Tuning a nanobody against an archaeal tRNA-intron lyase

The surface this nanobody covered ran along one helix of the target and across neighbouring loops and a strand, mixing charged side chains with hydrophobic ones. The target was a tRNA-intron lyase from Nitrososphaerota, possibly just one domain of it. All structures and outcomes here came from computational prediction and scoring of the interface, and none was confirmed by experiment.

Target: MVRDTSNSSSISLWLEWRVVEDMAEPYSKMIEAEFSNGIVKTVSNDLSREYLRKGFGVEEGEFIVYSPIEALYLVEMKKMIVRDHENKELRFNDLLTIFSKINQNIWKEYIVYRDLRKRNYVVKDGFSSELRFRIFDRGEFSEKPAKYLLAIVYEGRNAPIRKIVEWLEICKNMKKELVLAVVDRRNEVVYYTVKMVDLKP

Starting nanobody: QVQLQESGGGLVQPGGSLRLSCAASGSTTKIDYMGWYRQVPGKERELVATINSKGKTAFADSARGRFTISRGNAKNTVYLQMNNLKPEDTAVYYCWSDDESIADRDTWGQGTQVTVSS

Modelled complex:
């Protein structure tokens, strides 16, 4: 397993190592992706398949396609370089700006995604904008189905009880547990599991 | 590989009914969940209804009480019966299936248009 400190360590440690090493080391460890027609994709190769096994992207023919959230994460973690059709690099803020025009909630969704990834959960797109993420229990990606469906609750907006009941029914039908991620004004995330109790007469 | 083919969409007046069908073909032995999504232009897809391999169903609130979902005898066909249709039900309806064996990989049909014209 290639889980060295240069790729999983704090950004200061990674930057220090990168400054000492020349150009060859950074490129050998970064996915080179293209952005075109609203899509971030790369050629399926040894490196991109390594990240595919970590739950980044979906294989489509000879390509691996990344969600906007996955691309933002990989770029922020210095694991991916994204270039447009004119071979110009799109940095994190460029991508965030582009994606926010399509999805006004992308930043709050990204905060939740990043927090889950920092906790070593594999996270994939969920079933809707409301059931936003599927979450795999640690060590279960590629072995078992996702354990959780996650809905995001934003400060100043409450989910009606009817929506929570709807989400619980969907989760039960799909053998998944419902998680609510509450994002506050400081972009801190608190997670709650939600279950319906069947109290017998 | 699973392939999904929808049929049964069309134009209907408010209060009318439509029945959508979805046939799954290919490597269908790993399908545990099938269902329907819909998408209004300019909006994100929303879940309408799901059915699992044991016949258990779930519905979005917008569909509850008006729509029913069922599987055919071979479990490779899913039906969505839509009753008391309203103009807000106008959308492209997509059949969907989920292969629970690995990575929850979704498969989508090409969609069928439902138009409820008042």
């Amino acid at each position: 397993m290639v889980r060295d400190t240069s790729n999983s360590s704090s950004i200061s440690l990674w930057l220090e190592w990168r400054v000492v090493e020349d150009m060859a080391e950074p490129y050998s460890k970064m996915i080179e992706a293209e952005f075109s027609n609203g899509i971030v994709k790369t050629v399926s190769n040894d490196l991109s398949r390594e990240y595919l096994r970590k739950g980044f992207g979906v294989e489509e023919g000879e390509f691996i396609v990344y969600s906007p959230i996955e691309a933002l994460y990989l770029v922020e973690m210095k694991k991916m370089i994204v270039r447009d059709h004119e071979n110009k690099e799109l940095r994190f803020n460029d991508l965030l700006t582009i994606f926010s025009k399509i999805n006004q909630n992308i930043w709050k969704e990204y905060i939740v995604y990043r927090d889950l990834r920092k906790r070593n959960y594999v996270v994939k797109d969920g079933f809707s904008s409301e059931l936003r993420f599927r979450i795999f229990d640690r060590g279960e990606f590629s072995e078992k189905p996702a354990k959780y469906l996650l809905a995001i609750v934003y400060e100043g907006r409450n989910a009606p009880i009817r929506k929570i009941v709807e989400w619980l029914e969907i989760c039960k039908n799909m053998k998944k547990e419902l998680v609510l991620a509450v994002v506050d004004r400081r972009n801190e995330v608190v997670y709650y599991t939600v279950k319906m109790v069947d109290l017998k007469p | 590989q699973v392939q999904l083919q929808e049929s049964g969409g069309g134009l209907v007046q408010p209060g009318g009914s439509l029945r959508l069908s979805c046939a799954a073909s290919g490597s269908t032995t790993k399908i545990d969940y099938m269902g329907w999504y819909r998408q209004v232009p300019g909006k994100e897809r929303e879940l309408v209804a799901t059915i699992n391999s044991k016949g258990k169903t779930a519905f979005a609130d917008s569909a509850r009480g008006r729509f029913t979902i069922s599987r055919g005898n071979a479990k490779n066909t899913v039906y969505l019966q839509m009753n008391n249709l309203k103009p807000e039900d106008t959308a492209v309806y997509y059949c969907w299936s989920d292969d629970e064996s690995i990575a929850d990989r979704d498969t989508w049909g090409q969609g069928t248009q439902v138009t409820v014209s008042s």

Numbering is sequential along each chain and follows no antibody scheme. Every mutation was in the nanobody, and each mutant was made from, and compared with, the best design so far, the incumbent.

A58R replaced a CDR2 alanine that rested against the target's Ile170 and Asn173. The mutant was far inferior by the score and was dropped. It gave no reliable docked structure, probably because arginine needed more room than the helix face allowed.

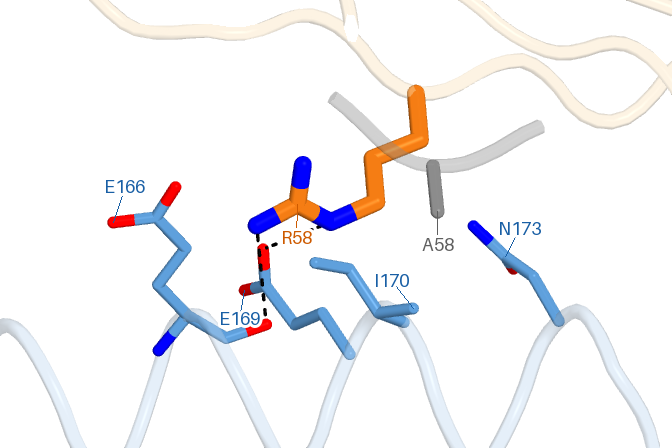
A58R is shown with the old side chain in gray, the new one in orange, and target Glu166, Glu169, Ile170 and Asn173 in blue. These views use one predicted model apiece and draw its polar contacts as dashes; the discussion ignores those that don't recur across predictions.

Y33N and K54E came together. Tyr33 in CDR1 had lain against target Met174 and hydrogen-bonded to its backbone, while Lys54 had no lasting contact. The pair proved superior by the score and became the incumbent. Asn33 still touched Met174 but lacked the hydrogen bond, and Glu54 stayed free, so the contacts did not explain the gain.

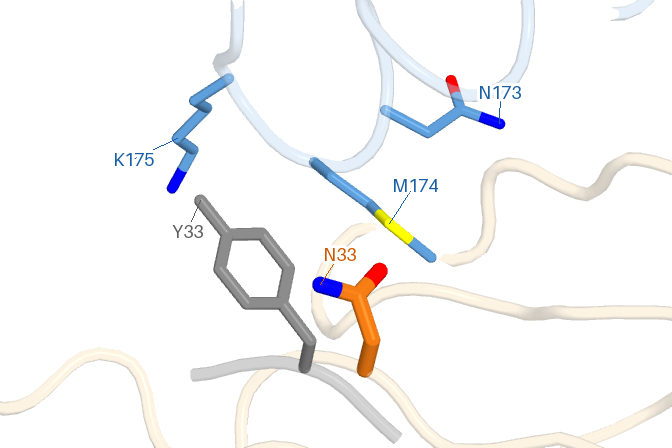
Y33N is shown beside target Asn173, Met174 and Lys175.

In CDR3, E100Y and S101L changed a glutamate that formed a salt bridge with target Lys175 and a serine with no regular partner. The score was essentially unchanged, and the incumbent stayed. Tyr100 only grazed the target's Pro145 and Leu101 its Glu143, suggesting that the salt bridge was dispensable.

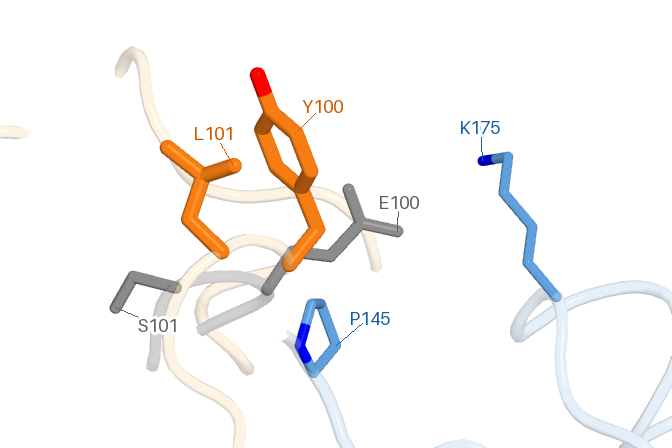
E100Y and S101L are shown with target Pro145 and Lys175.

T57S and A58E altered Thr57, whose backbone hydrogen-bonded to target Asn173, and Ala58, then nestled against target Glu169 and Ile170. By the score this mutant was much inferior. The model could not place it with confidence. Since arginine had also fared badly at 58, size seemed a likelier problem than charge, though T57S may have contributed.

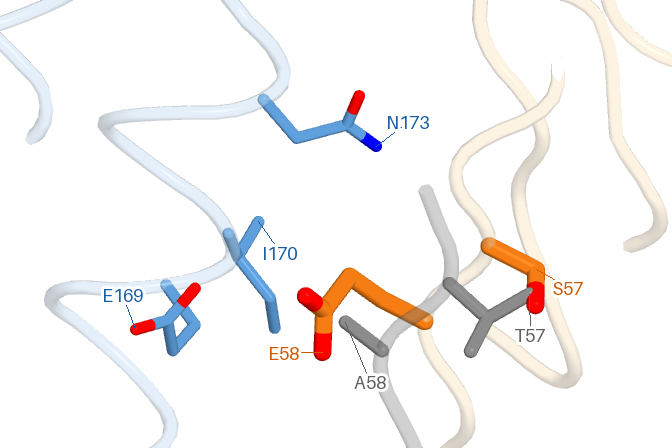
A58E and T57S are shown near target Glu169, Ile170 and Asn173.

F59D and D106E changed a phenylalanine that brushed target Glu166 and an aspartate paired with target Arg134. The result was markedly inferior by the score. Yet Glu106 kept the salt bridge and Asp59 still brushed Glu166, leaving the loss unexplained. Another negative charge near Glu166 was one possible cause.

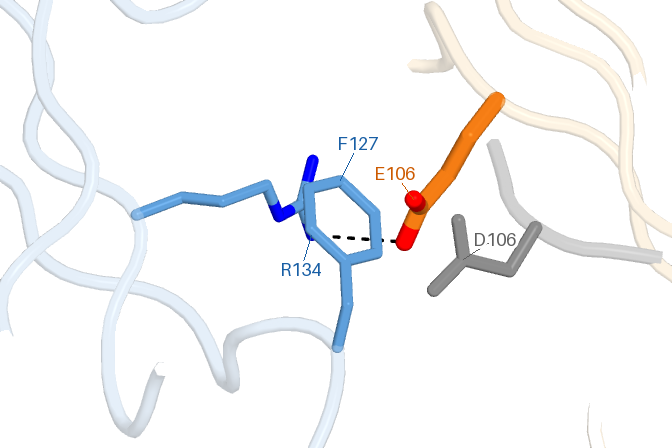
D106E is shown with target Phe127 and Arg134.

D98L and E100M removed two CDR3 acids: Asp98, in marginal contact with target Phe127, and Glu100, the partner of target Lys175. This mutant was superior by the score, and both mutations were carried forward. Leu98 settled against Phe127, and Met100 against the target's Pro145 and Met174. Further along the loop, Ile102 gained a backbone hydrogen bond with target Lys144 and Ala103 met target Ser142. Covering hydrophobic surface apparently outweighed losing the salt bridges to Lys175 from both Glu100 and the nanobody's Asp32, along with some packing on target Ile170. Neither mutation could be credited alone.

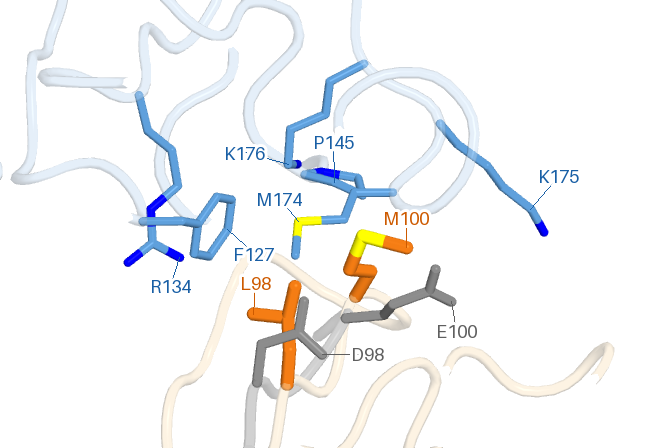
E100M and D98L are shown among target Phe127, Arg134, Pro145, Met174, Lys175 and Lys176.

T50F and K56N replaced Thr50, which leaned on target Met174, and Lys56, which skimmed target Asn173. The mutant scored level with the incumbent and was not kept. Phe50 reached the target's Ile170 as well as Met174, and Asn56 remained peripheral. There seemed to be room for a ring at 50, but no evident reward.

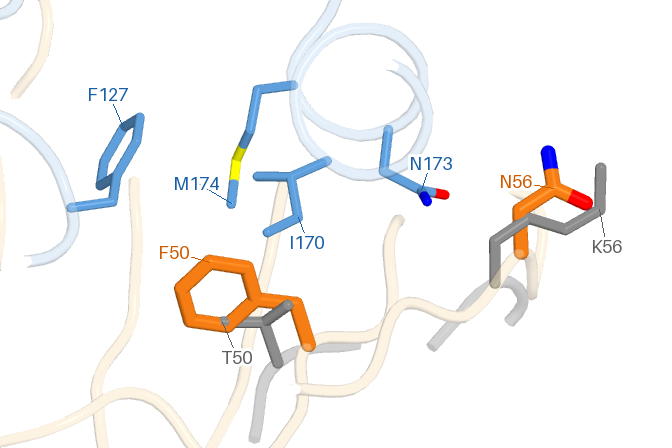
T50F and K56N are shown with target Phe127, Ile170, Asn173 and Met174.

T50L paired another change at that threonine with D104V. Asp104 in CDR3 had formed salt bridges with the target's Arg134 and Lys176, hydrogen-bonded to the backbone of Ala146, and lain against Phe136 and Pro145. The score put this mutant far below the incumbent. No dependable pose emerged. Valine can make none of those polar bonds, and position 50 had accepted a larger hydrophobic residue, so D104V was the likelier cause.

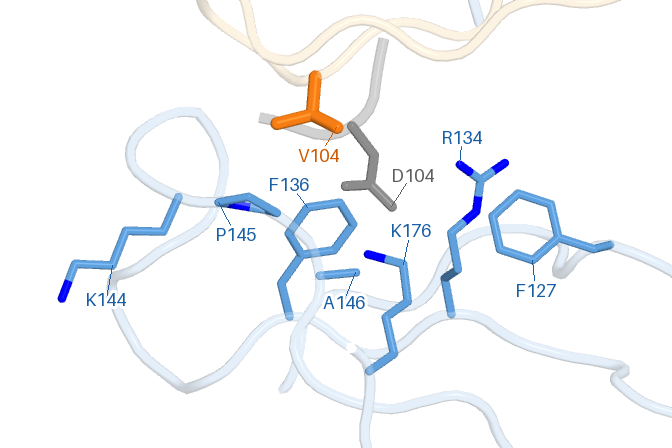
D104V, laid onto the earlier design's pose, is shown with target Arg134, Phe136, Pro145, Ala146 and Lys176.

F59Y and A103V enlarged Phe59, at the edge of target Glu166, and Ala103, which sat on target Ser142. The score hardly moved, so the incumbent remained. Both new residues kept the old contacts. The nanobody's Ala58 gained contact with target Glu169 while CDR3 lost hydrogen bonds to the target's Lys144 and Ala146, perhaps an even trade.

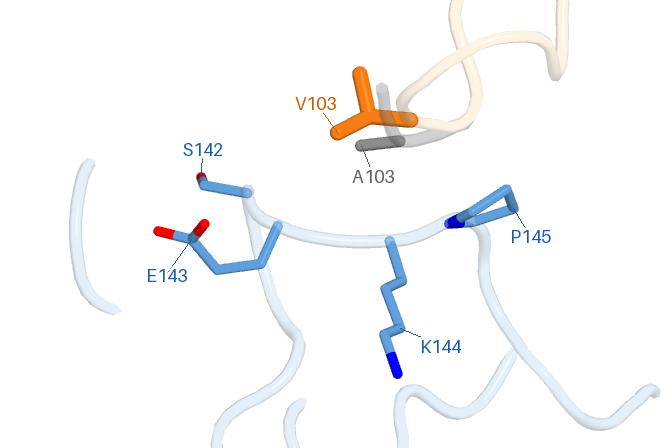
A103V is shown beside target Ser142, Glu143, Lys144 and Pro145.

A103V was then combined with D104T, changing the alanine on target Ser142 and the aspartate between target Arg134 and Lys176. This design was inferior by a wide margin. Val103 still met Ser142, but Thr104 made only glancing contacts, and neighbouring Met100 and Ile102 lost their hold on the target's Pro145 and Lys144. As Val103 had been tolerated before, the missing carboxylate was probably responsible.

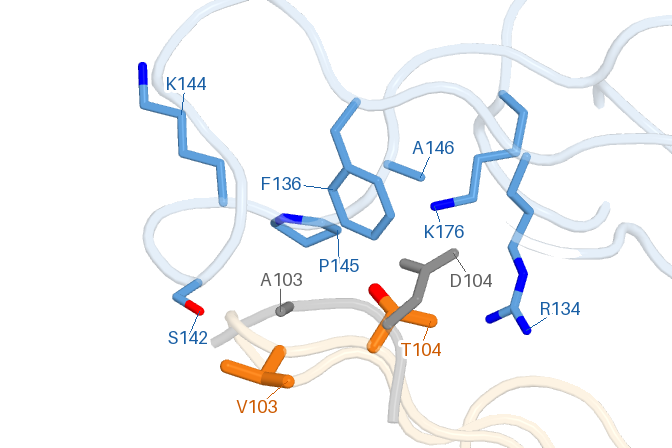
D104T and A103V are shown with target Arg134, Ser142, Pro145, Ala146 and Lys176.

N52E and I102V changed Asn52, hydrogen-bonded to the backbone of target Asn173, and Ile102, bonded backbone to backbone with target Lys144. The mutant was on a par with the incumbent and was set aside. Val102 kept its bond, which needed no particular side chain. Glu52 merely rested on Asn173, but the nanobody's Asn33 took up a bond to that backbone, possibly compensating.

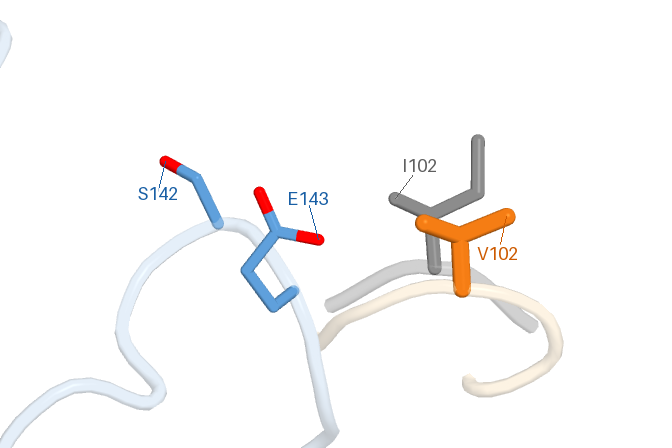
I102V is shown near target Ser142 and Glu143.

T50D, on its own, replaced the threonine lying against target Met174. It was superior by the score and became the incumbent. Asp50 hydrogen-bonded to target Asn173 through both side chain and backbone. The nanobody's Asn33 also bonded to Asn173 and its Glu44 to target Ser129, while its Tyr37 and Asn52 lost bonds to the target backbone. A short acceptor for the Asn173 amide apparently offered more here than hydrophobic packing had.

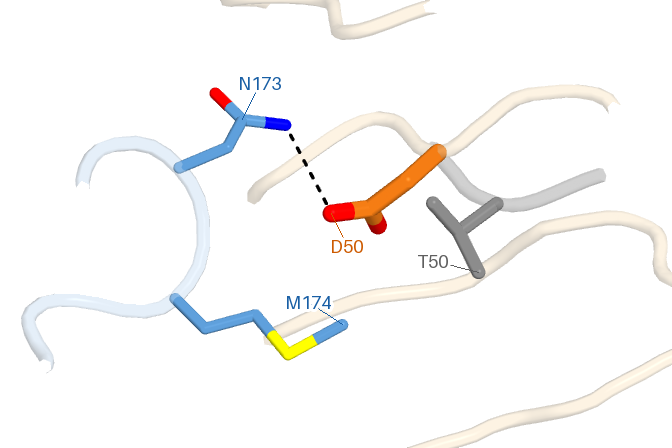
T50D is shown with target Asn173 and Met174.

N52S and I102L altered Asn52, now hydrogen-bonded to target Asn173 itself, and Ile102, still paired with the backbone of target Lys144. The score showed no real difference, and neither was kept. Both new residues made only faint contact, but the nanobody's Ala103 formed a backbone bond with target Glu143, so the loop seemed able to pair in more than one way.

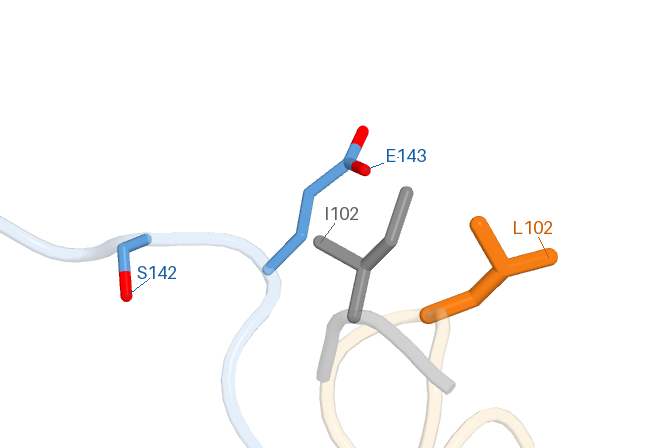
I102L is shown beside target Ser142 and Glu143.

I102V returned alongside D104S, changing the isoleucine paired with target Lys144 and the aspartate bridging target Arg134 and Lys176. The mutant came out far inferior by the score. Its placement on the target was uncertain. Val102 had been accepted earlier, which pointed to serine being too short and uncharged to replace Asp104.

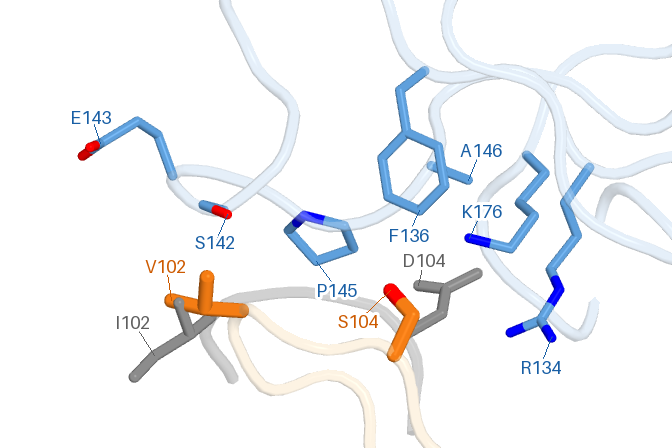
D104S and I102V are shown with target Arg134, Glu143, Pro145, Ala146 and Lys176.

I51H and L98V replaced Ile51, on the fringe of target Asn173, and Leu98, which lay on target Phe127. The score was about equal, and the incumbent held. His51 stayed marginal and Val98 scarcely reached Phe127, while small gains and losses elsewhere may have cancelled. Close packing from position 98 did not look essential.

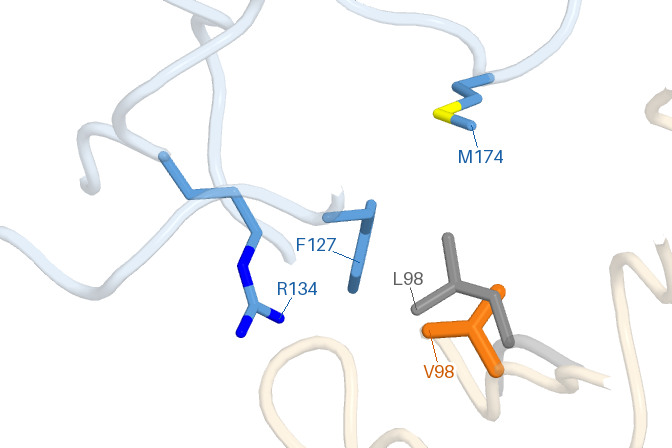
L98V is shown with target Phe127, Arg134 and Met174.

K56R and D104A changed Lys56, whose backbone now bonded to target Asn173, and again the aspartate held by target Arg134 and Lys176. This pair was greatly inferior by the score. The prediction settled on no trustworthy complex. Arginine could in principle have kept the backbone bond, whereas alanine removed both salt bridges, making it the stronger suspect.

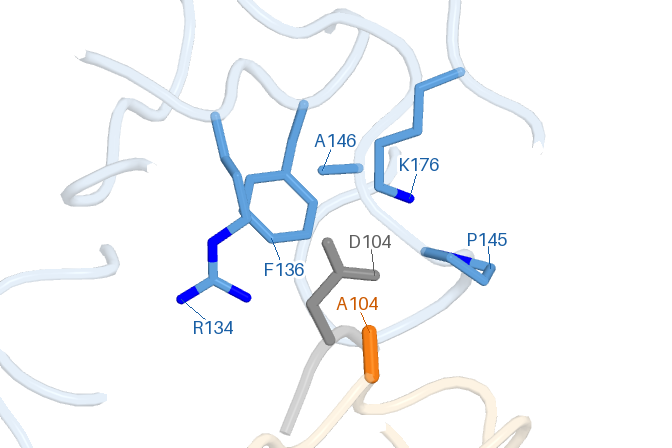
D104A is shown among target Arg134, Phe136, Pro145, Ala146 and Lys176.

D104N alone swapped that doubly salt-bridged aspartate for its neutral counterpart. It was inferior by the score, though less so than the other mutants at 104, and was rejected. Asn104 hydrogen-bonded to the target's Arg134, Ala146 and Lys176, but the salt bridges were gone, as was the packing of neighbouring Met100. Shape and hydrogen bonding seemed to preserve part of the interaction, with charge supplying the rest.

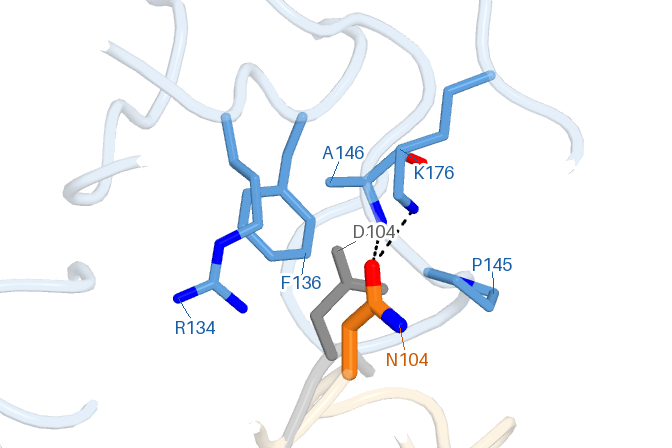
D104N is shown with target Arg134, Phe136, Pro145, Ala146 and Lys176.

N52D put a charge on the asparagine that bonded to target Asn173. The score was effectively tied, and the incumbent stayed. Asp52 formed a salt bridge with target Lys175 instead, apparently exchanging one polar contact for another of similar worth.

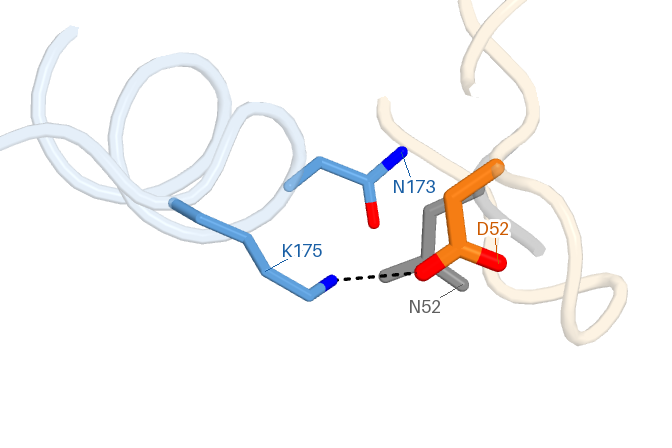
N52D is shown with target Asn173 and Lys175.

The best design overall carried Y33N, T50D, K54E, D98L and E100M. It was far superior to the start by the score, and its interface was predicted with confidence.

Final nanobody: QVQLQESGGGLVQPGGSLRLSCAASGSTTKIDNMGWYRQVPGKERELVADINSEGKTAFADSARGRFTISRGNAKNTVYLQMNNLKPEDTAVYYCWSLDMSIADRDTWGQGTQVTVSS

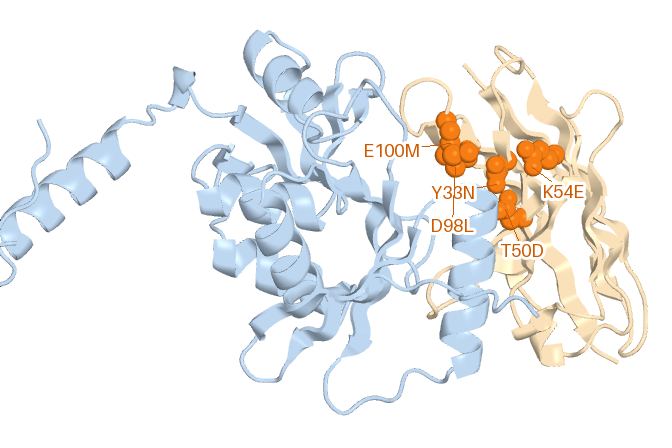
The whole final complex is shown with the target in pale blue, the nanobody in pale orange, and side chains that differ from the start as orange spheres.

For this target, the predictions favored above all an aspartate at nanobody position 104, between the target's Arg134 and Lys176. They also favored short polar residues around target Asn173, especially Asp50, and hydrophobic side chains at 98 and 100, facing the target's Phe127, Pro145 and Met174. The nanobody's Tyr37, Trp96 and Trp108 completed the cover of Phe127, and its Asp61 and Arg64 paired with the target's Arg162 and Glu169, though none of these was tested by mutation.

Nanobody positions 52, 102 and 103 accepted the alternatives tried, as long as Asp104 remained, and salt bridges to target Lys175 brought no clear benefit. The predictions argued against removing the charge at 104, replacing the small Ala58 with a long charged residue against the helix, and combining F59D with D106E.